Designing a minibinder for a bacterial CBS domain-containing protein

Target sequence: MANVQSILDQKGSAVFSISPEDALSHALLQLTEHKIGALLVLNEQGDIKGILSERDIIRHFSKKLEHLNTAQIKVREVMTTGVTYVKPHQSLEDCLQLMTAGRFRHLPVVDGEKVVGMISIGDVVKSALEERDFQIGELEHYITNAY

Starting binder: MSEEEERYKRFFEKSRKKLKEYQEKADKGEEIDEDDFAFLKALFFSLMGNGDYDVDLEEQIGFLELFLSFMPKDDEYYPDLKKNLEKLKKKAAQ

This is the structural model for those sequences.
């Protein structure tokens, strides 16, 4: 059965991070260069301070008045604190439950005290659909060969 | 200027051109074949920020219209962003 680790095995375990003191413009460059929806926000000690996501930025800009300057806005002003994370062995259902209940679109993956990856709701849905297609294919094969 | 800042500036300039191309396609009713929505969102927010890259009012209106065309109408932030669009249009009419 697919789980968080199986997602990381397929997509990779690279984690892109940024400082809470970095300019929002730098964060936007990282999101675009890596084609990702979220950055893990770490201090100099490597402590998780938050997540900066597309949704955080949309929310900030929804309050936007003219003359917003992303070079002068710090990541800590926009990020979400109180980070919810998952472990590598957790199921796709566990992830969907957490994401739905908290309205999270991204979850860091932590093993022990170490961040080992980041998964999105798109990653979870893709993996769930692929597992369903595999199970259907196995049933079709079994039925065909039984006759 | 740092190497990172120069890379960002070049990316911004290319991306401004790309957004104008998408705007022209949208105005003609053509499908936009880019599936890189996270990229477009981050680019949009970079351009709408008035940092070192001035975007005039007409451009801001066009880019916000393009962004809203990609956003689901039932998105919780759609009404506020639509209100922001109407504010910009009102200012442009002055």
């Amino acid at each position: 059965m697919a789980n968080v680790q199986s997602i990381l095995d397929q997509k990779g375990s690279a984690v892109f991070s940024i400082s809470p003191e970095d300019a929002l413009s730098h964060a936007l460059l990282q999101l675009t260069e890596h084609k990702i929806g979220a950055l893990l926000v770490l201090n100099e000690q490597g402590d998780i301070k938050g997540i900066l996501s597309e949704r955080d930025i949309i929310r900030h800009f929804s309050k936007k008045l003219e003359h917003l300057n992303t070079a002068q806005i710090k990541v800590r002003e926009v990020m979400t604190t109180g980070v919810t994370y998952v472990k590598p062995h957790q199921s796709l259902e566990d992830c969907l439950q957490l994401m739905t209940a908290g309205r999270f679109r991204h979850l860091p993956v932590v093993d022990g005290e170490k961040v080992v990856g980041m998964i999105s709701i798109g990653d979870v849905v893709k993996s769930a659909l692929e597992e369903r297609d595999f199970q259907i294919g196995e049933l079709e094969h079994y039925i065909t060969n039984a006759y | 200027m740092s190497e990172e800042e120069e890379r960002y500036k070049r990316f911004f300039e290319k991306s401004r051109k790309k957004l104008k191309e998408y705007q022209e396609k949208a105005d003609k009713g053509e499908e936009i074949d880019e599936d890189d929505f996270a990229f477009l969102k981050a680019l949009f927010f970079s351009l709408m920020g008035n940092g070192d890259y001035d975007v005039d009012l007409e451009e801001q209106i066009g880019f916000l219209e393009l962004f809203l065309s990609f956003m689901p109408k039932d998105d919780e932030y759609y009404p506020d962003l639509k209100k922001n669009l109407e504010k910009l249009k009102k200012k442009a009419a002055q």

Every structure and outcome here is a computer prediction of the interface, and none is a laboratory measurement.

Q: What happens with four binder replacements: A to I at position 42, N to E at 50, E to K at 76 and D to M at 80? Binder A42 rests against target T32, E76 forms a salt bridge with target R103, D80 touches target S62, and N50 has no steady partner.

A: The calculation strongly disfavors this round and cannot place the binder reliably. Added bulk at 42 or the charge reversal at 76 may be responsible, but neither is tested alone.

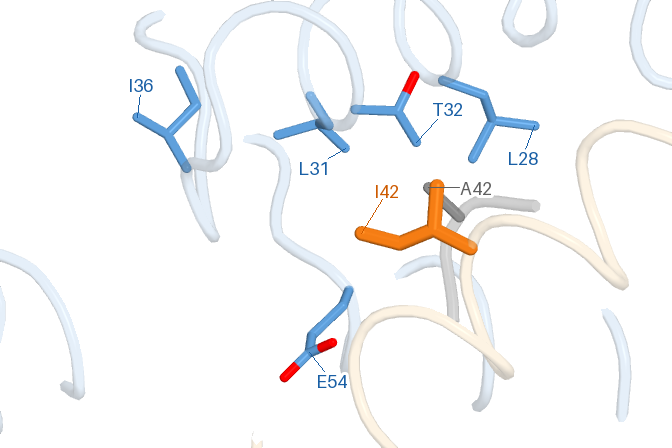
A to I at binder position 42 near target L28, L31, T32 and E54, with the old side chain gray, the new one orange and target residues blue. Throughout, dashed lines are the polar contacts of just the one model drawn; the discussion ignores those that don't recur across predictions.

Q: How does the starting design take F to H at position 11, F to D at 39, A to N at 42 and G to P at 51? In the binder, F11 lies against target L29 and T32, F39 and A42 also meet T32, and G51 grazes target L68 and N69.

A: The calculation is essentially indifferent, so the starting design stays. Binder H11 and N42 keep the old contacts, D39 loses its partner, and P51 settles against target N69. The area around target T32 seems to tolerate some polarity, although gains and losses could be cancelling.

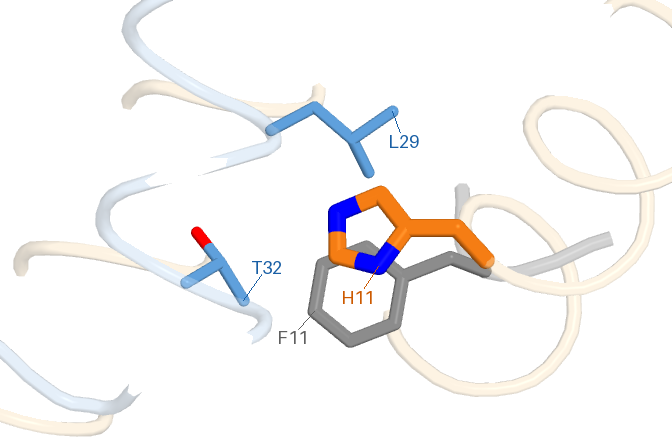
F to H at binder position 11, beside target L29 and T32.

Q: What about E to R at position 4, L to H at 81, L to F at 88 and K to I at 91? Binder E4 brushes target H26, L81 contacts target S62, L88 contacts target E66, and K91 has no lasting contact.

A: This set is heavily disfavored, and no dependable binding arrangement emerges. A polar ring at 81 might disturb the packing of the binder's fourth helix, but the cause remains open.

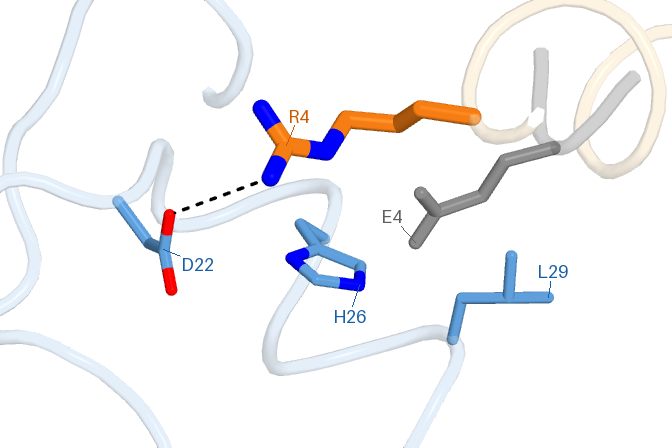
E to R at binder position 4, with target D22, H26 and L29.

Q: Is there room for D to Q at position 36, A to Y at 38, F to Y at 45 and Y to W at 77? Binder D36 has no steady partner and A38 just reaches target E54. Binder F45 sits among target L28, I57, I58 and F61, while Y77 spans target R55, I58, R59 and S62.

A: The calculation disfavors the variant by a wide margin and leaves its placement uncertain. Burying a hydroxyl among hydrophobic residues at 45 could be costly, and the larger side chains at 38 and 77 may crowd the interface.

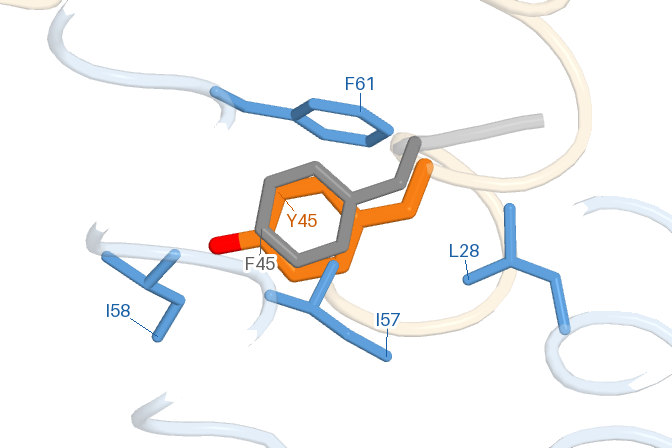
F to Y at binder position 45, among target L28, I57, I58 and F61.

Q: What follows from Y to F at position 8 and N to S at 84? Binder Y8 leans on target L29, and N84 hydrogen bonds to the backbone of target F61 and S62.

A: The pair is strongly disfavored. Binder F8 still meets target L29, while S84 touches target L65 and makes neither backbone bond. Serine may be too short to reach, though the hydroxyl lost at 8 could also matter.

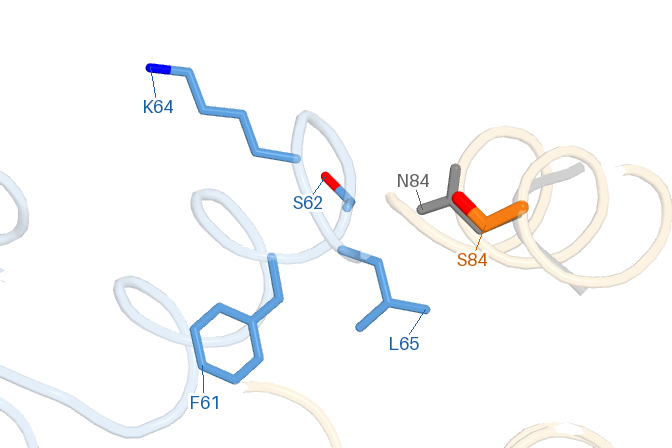
N to S at binder position 84, near target F61, S62, K64 and L65.

Q: How do A to V at position 42 and L to N at 88 fare? The old residues touch target T32 and E66, respectively.

A: They are sharply disfavored by the calculation. Binder V42 only skims target L28 and T32, N88 has no steady contact, and binder F67 loses target I58. Branched valine may fit poorly in this helix, or position 88 may need a hydrophobic side chain.

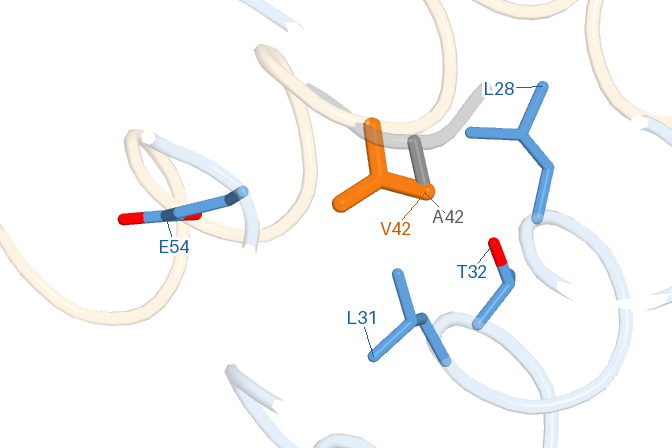
A to V at binder position 42, with target L28, L31, T32 and E54.

Q: What if Y to F at position 8 comes with K to L at 41? Binder Y8 contacts target L29, and K41 forms a salt bridge with target E54 while lying near the like-charged target R105.

A: The calculation disfavors this round. Binder L41 lies against target E54, I57 and I58, and M48 gains target L68. However, binder F8 loses target L29, and N84 loses its bond to target F61. Those losses may outweigh the new hydrophobic packing.

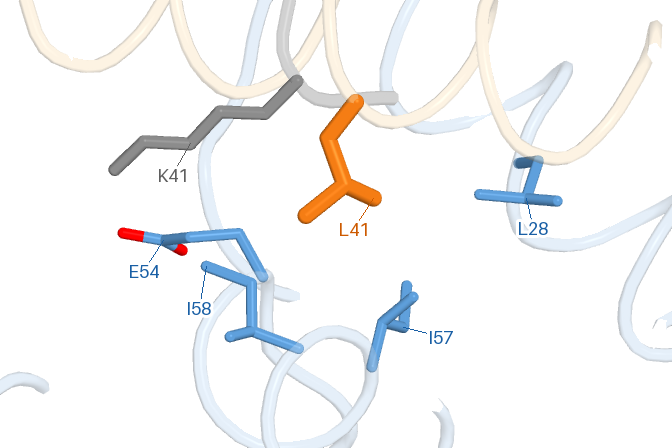
K to L at binder position 41, near target L28, E54, I57 and I58.

Q: What comes of F to I at position 45 and Y to Q at 77? Each binder ring touches four target residues, with target I58 shared between them.

A: This variant is greatly disfavored, with no trustworthy placement on the target. Removing both rings probably leaves too little surface to cover the target helix around I58.

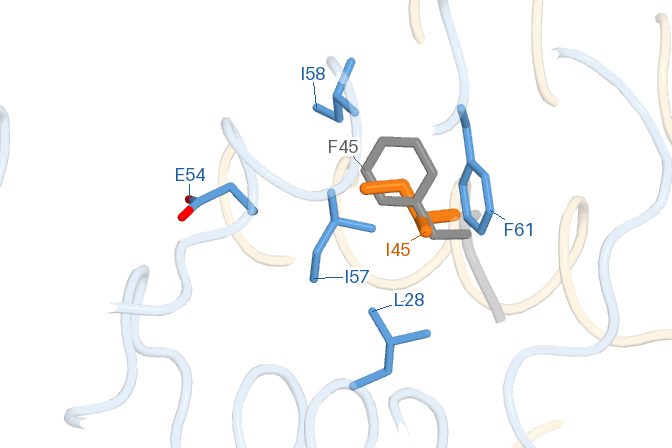
F to I at binder position 45, with target L28, E54, I57, I58 and F61.

Q: How does the calculation treat R to M at position 7, Y to F at 8, S to N at 46 and D to R at 80? Binder R7 pairs with the charge of target E33, Y8 meets target L29, S46 grazes target L28, and D80 touches target S62.

A: It strongly disfavors them and finds no clear way to seat the binder. Methionine cannot keep the salt bridge, and arginine at 80 might be repelled by target K63 and K64. All rounds with binder F8 lose ground, but it never appears alone.

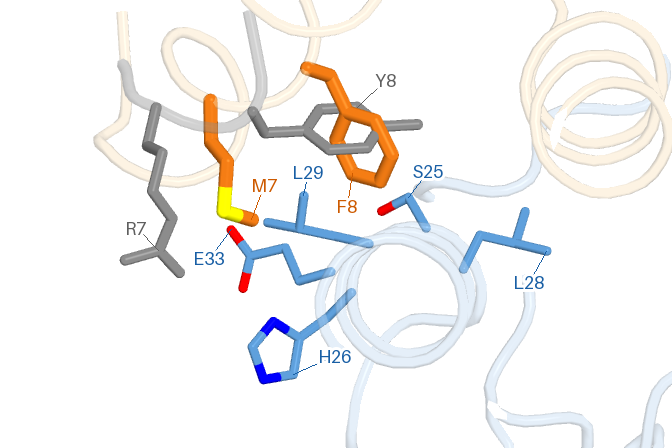
Y to F at binder position 8 and R to M at 7, overlaid on the earlier design's pose near target S25, H26, L28, L29 and E33.

Q: What is the effect of M to A at position 48 and D to G at 75? Binder M48 rests on target F61, and D75 makes a salt bridge with target R55.

A: The result is heavily disfavored, and the binder's position becomes uncertain. Trimming methionine may leave a gap, while glycine removes a charge and could loosen the loop.

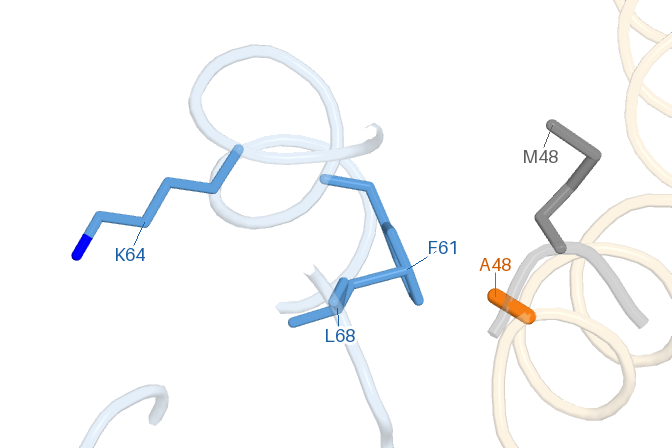
M to A at binder position 48, near target F61, K64 and L68.

Q: And F to Q at position 11 with G to F at 49? Binder F11 covers target L29 and T32, while G49 lightly touches target F61, L68 and T70.

A: The calculation disfavors these by a large margin. Binder Q11 keeps only target L29. Binder F49 presses against all three neighbors and gains backbone hydrogen bonds with target T70, and binder K87 reaches target L65. The added contacts do not explain the outcome; losing the ring at 11 may contribute.

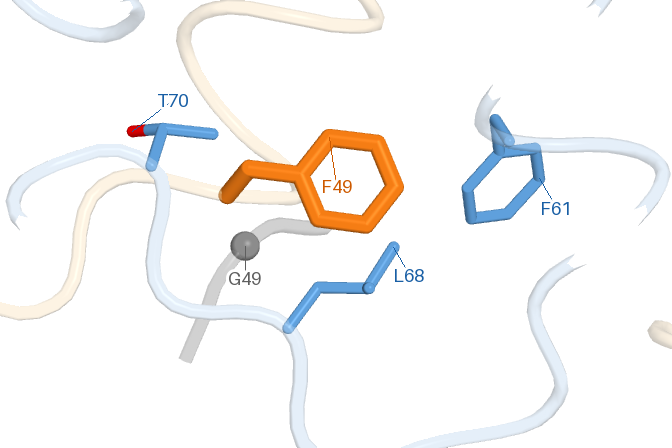
G to F at binder position 49, beside target F61, L68 and T70.

Q: What do F to H at position 11, S to N at 15, G to P at 51 and N to D at 84 do together? Binder F11 contacts target L29 and T32, S15 has no steady partner, G51 brushes target L68 and N69, and N84 bonds to the backbone of target F61 and S62.

A: The calculation favors this round, and all four replacements carry forward in the best design so far. Binder H11 hydrogen bonds to target E33 and N15 to target T32, while P51 meets target N69. Binder D84, F44 and F45 now touch target L65, though F45 leaves target F61 and the bridge from binder D75 to target R55 is lost.

Binder H11 and P51 also appear in the neutral second round, so N15 or D84 may make the difference, but that round has other changes too. Aspartate could suit the nearby target K63 and K64.

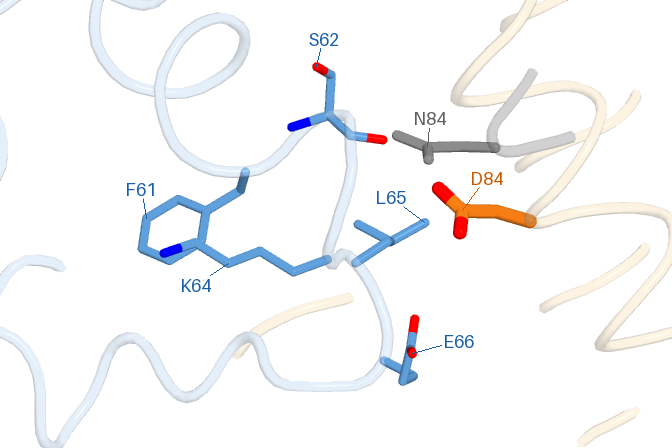
N to D at binder position 84, near target F61, S62, K64, L65 and E66.

Q: On this new base, what happens with H to F at position 11 and A to S at 42? Binder H11 touches target L29 and bonds to target E33, while A42 skims target L28, L31, T32 and E54.

A: The pair is strongly disfavored against the best design so far. Binder S42 bonds to target E54, and binder D75 and E76 bridge to target R55. But binder F11 returns to target L29 and T32 without the bond to E33, and binder N15 loses T32. The first helix's hydrogen bonds may be worth more than the gains.

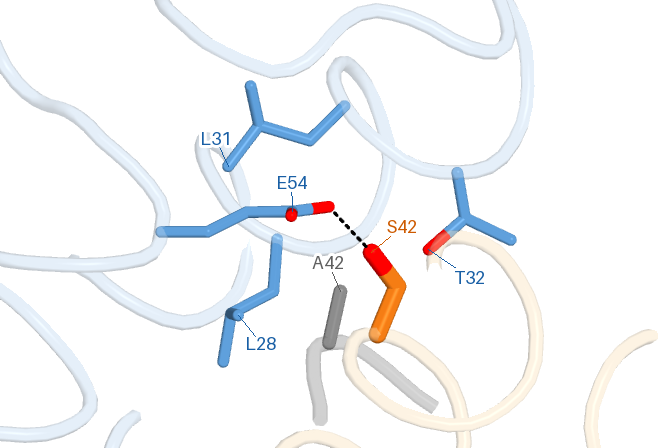
A to S at binder position 42, with target L28, L31, T32 and E54.

Q: What about F to M at position 45 and D to E at 84? Binder F45 now contacts target L28, I57, I58, L65 and L68, and D84 contacts target L65.

A: These are disfavored by the calculation. Binder M45 keeps target L28, I57 and I58 but trades L65 and L68 for E54 and F61. Binder E84 touches target K64 and bonds to the backbone of L65, while binder N15 again loses target T32. Flexible methionine may seat the binder less precisely than a rigid ring.

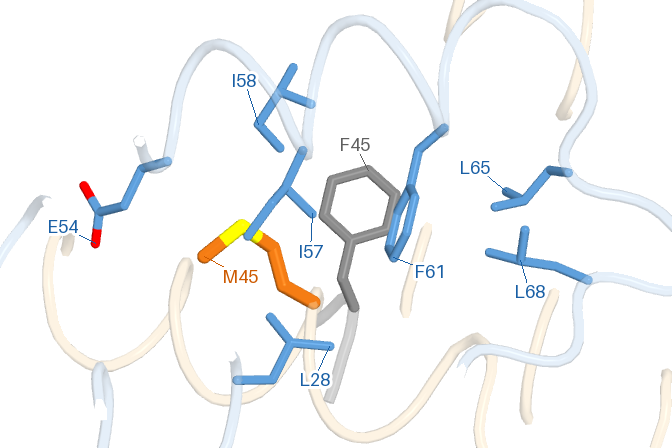
F to M at binder position 45, among target L28, E54, I57, I58, F61, L65 and L68.

Q: How does the design respond to E to K at position 34 and Y to L at 77? Binder E34 has a salt bridge with target R105, and Y77 lies along target I58, R59 and S62.

A: The calculation sharply disfavors the variant, and the binder shifts on the target. Binder K34 has no steady contact, plausibly repelled by target R105. Binder L77 touches target R55, I58 and R59 but misses S62, and binder N15 loses target T32. Either replacement could drive the shift.

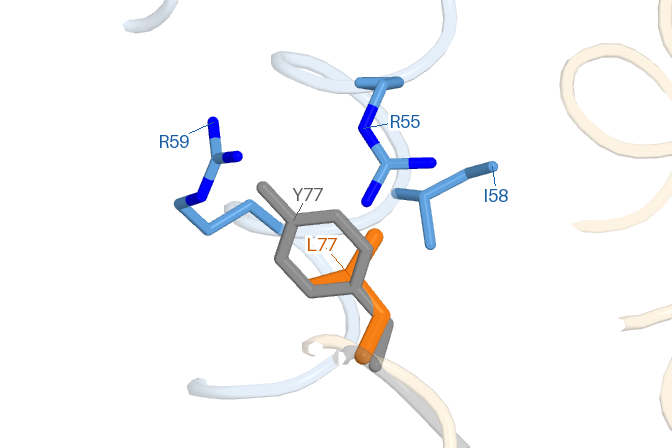
Y to L at binder position 77, with the old binder overlaid on the new pose near target R55, I58 and R59.

Q: What results from K to A at position 41 and L to F at 88? Binder K41 lies against target E54 and forms a salt bridge with it, while L88 now has no steady contact.

A: This round is favored by the calculation, and both replacements are kept. Binder A41 still touches target E54, and F88 reaches target L65 and E66. Binder F45 trades target L65 for F61, and M71 regains target I58, although D35 approaches the like-charged target D123 and D80 loses a hydrogen bond to target S62.

A small residue at 41 may let the helices nest better while the new ring covers target L65. Neither is isolated, and binder F88 also appears in the disfavored third round, so its setting may matter.

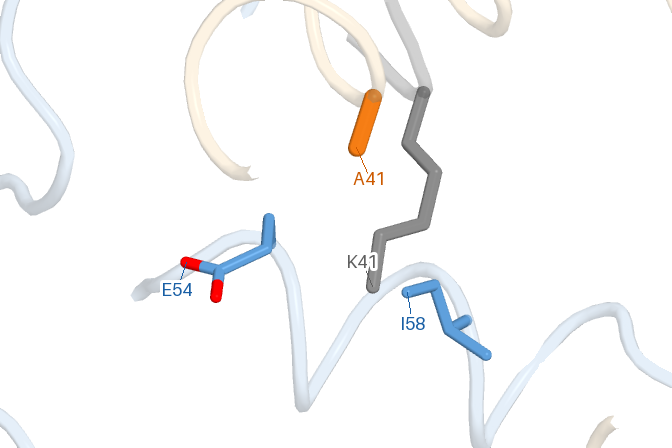
K to A at binder position 41, near target E54 and I58.

That variant is the best overall, strongly favored over the start and with a confidently predicted interface: MSEEEERYKRHFEKNRKKLKEYQEKADKGEEIDEDDFAFLAALFFSLMGNPDYDVDLEEQIGFLELFLSFMPKDDEYYPDLKKDLEKFKKKAAQ

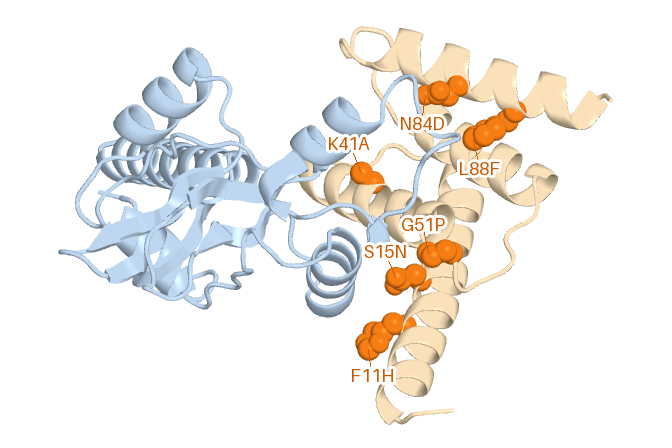
The final complex, with the target pale blue, the binder pale orange and side chains that differ from the start as orange spheres.

Q: What does this target want from a binder?

A: The predictions favor a hydrophobic center, with binder F45 against target L28, I57, I58, F61 and L68, and binder Y77 along target R55, I58, R59 and S62. Binder F44, L64, L81 and F88 supply hydrophobic side chains around target L65. Small residues serve at binder positions 41, 42 and 49, where glycine's backbone bonds to target T70.

At the edges, the predictions favor polar partners: binder H11 beside target L29 and E33, N15 bonding to target T32, and D84 bonding to the backbone of target K63 and K64. Acidic binder E34 and D75 pair with target R105 and R55.

They argue against replacing binder Y8, F45 or Y77, putting branched side chains at 42, or making 34 positive. Since replacements always come in groups, these are inferences, and extra contacts alone do not assure stronger predicted binding.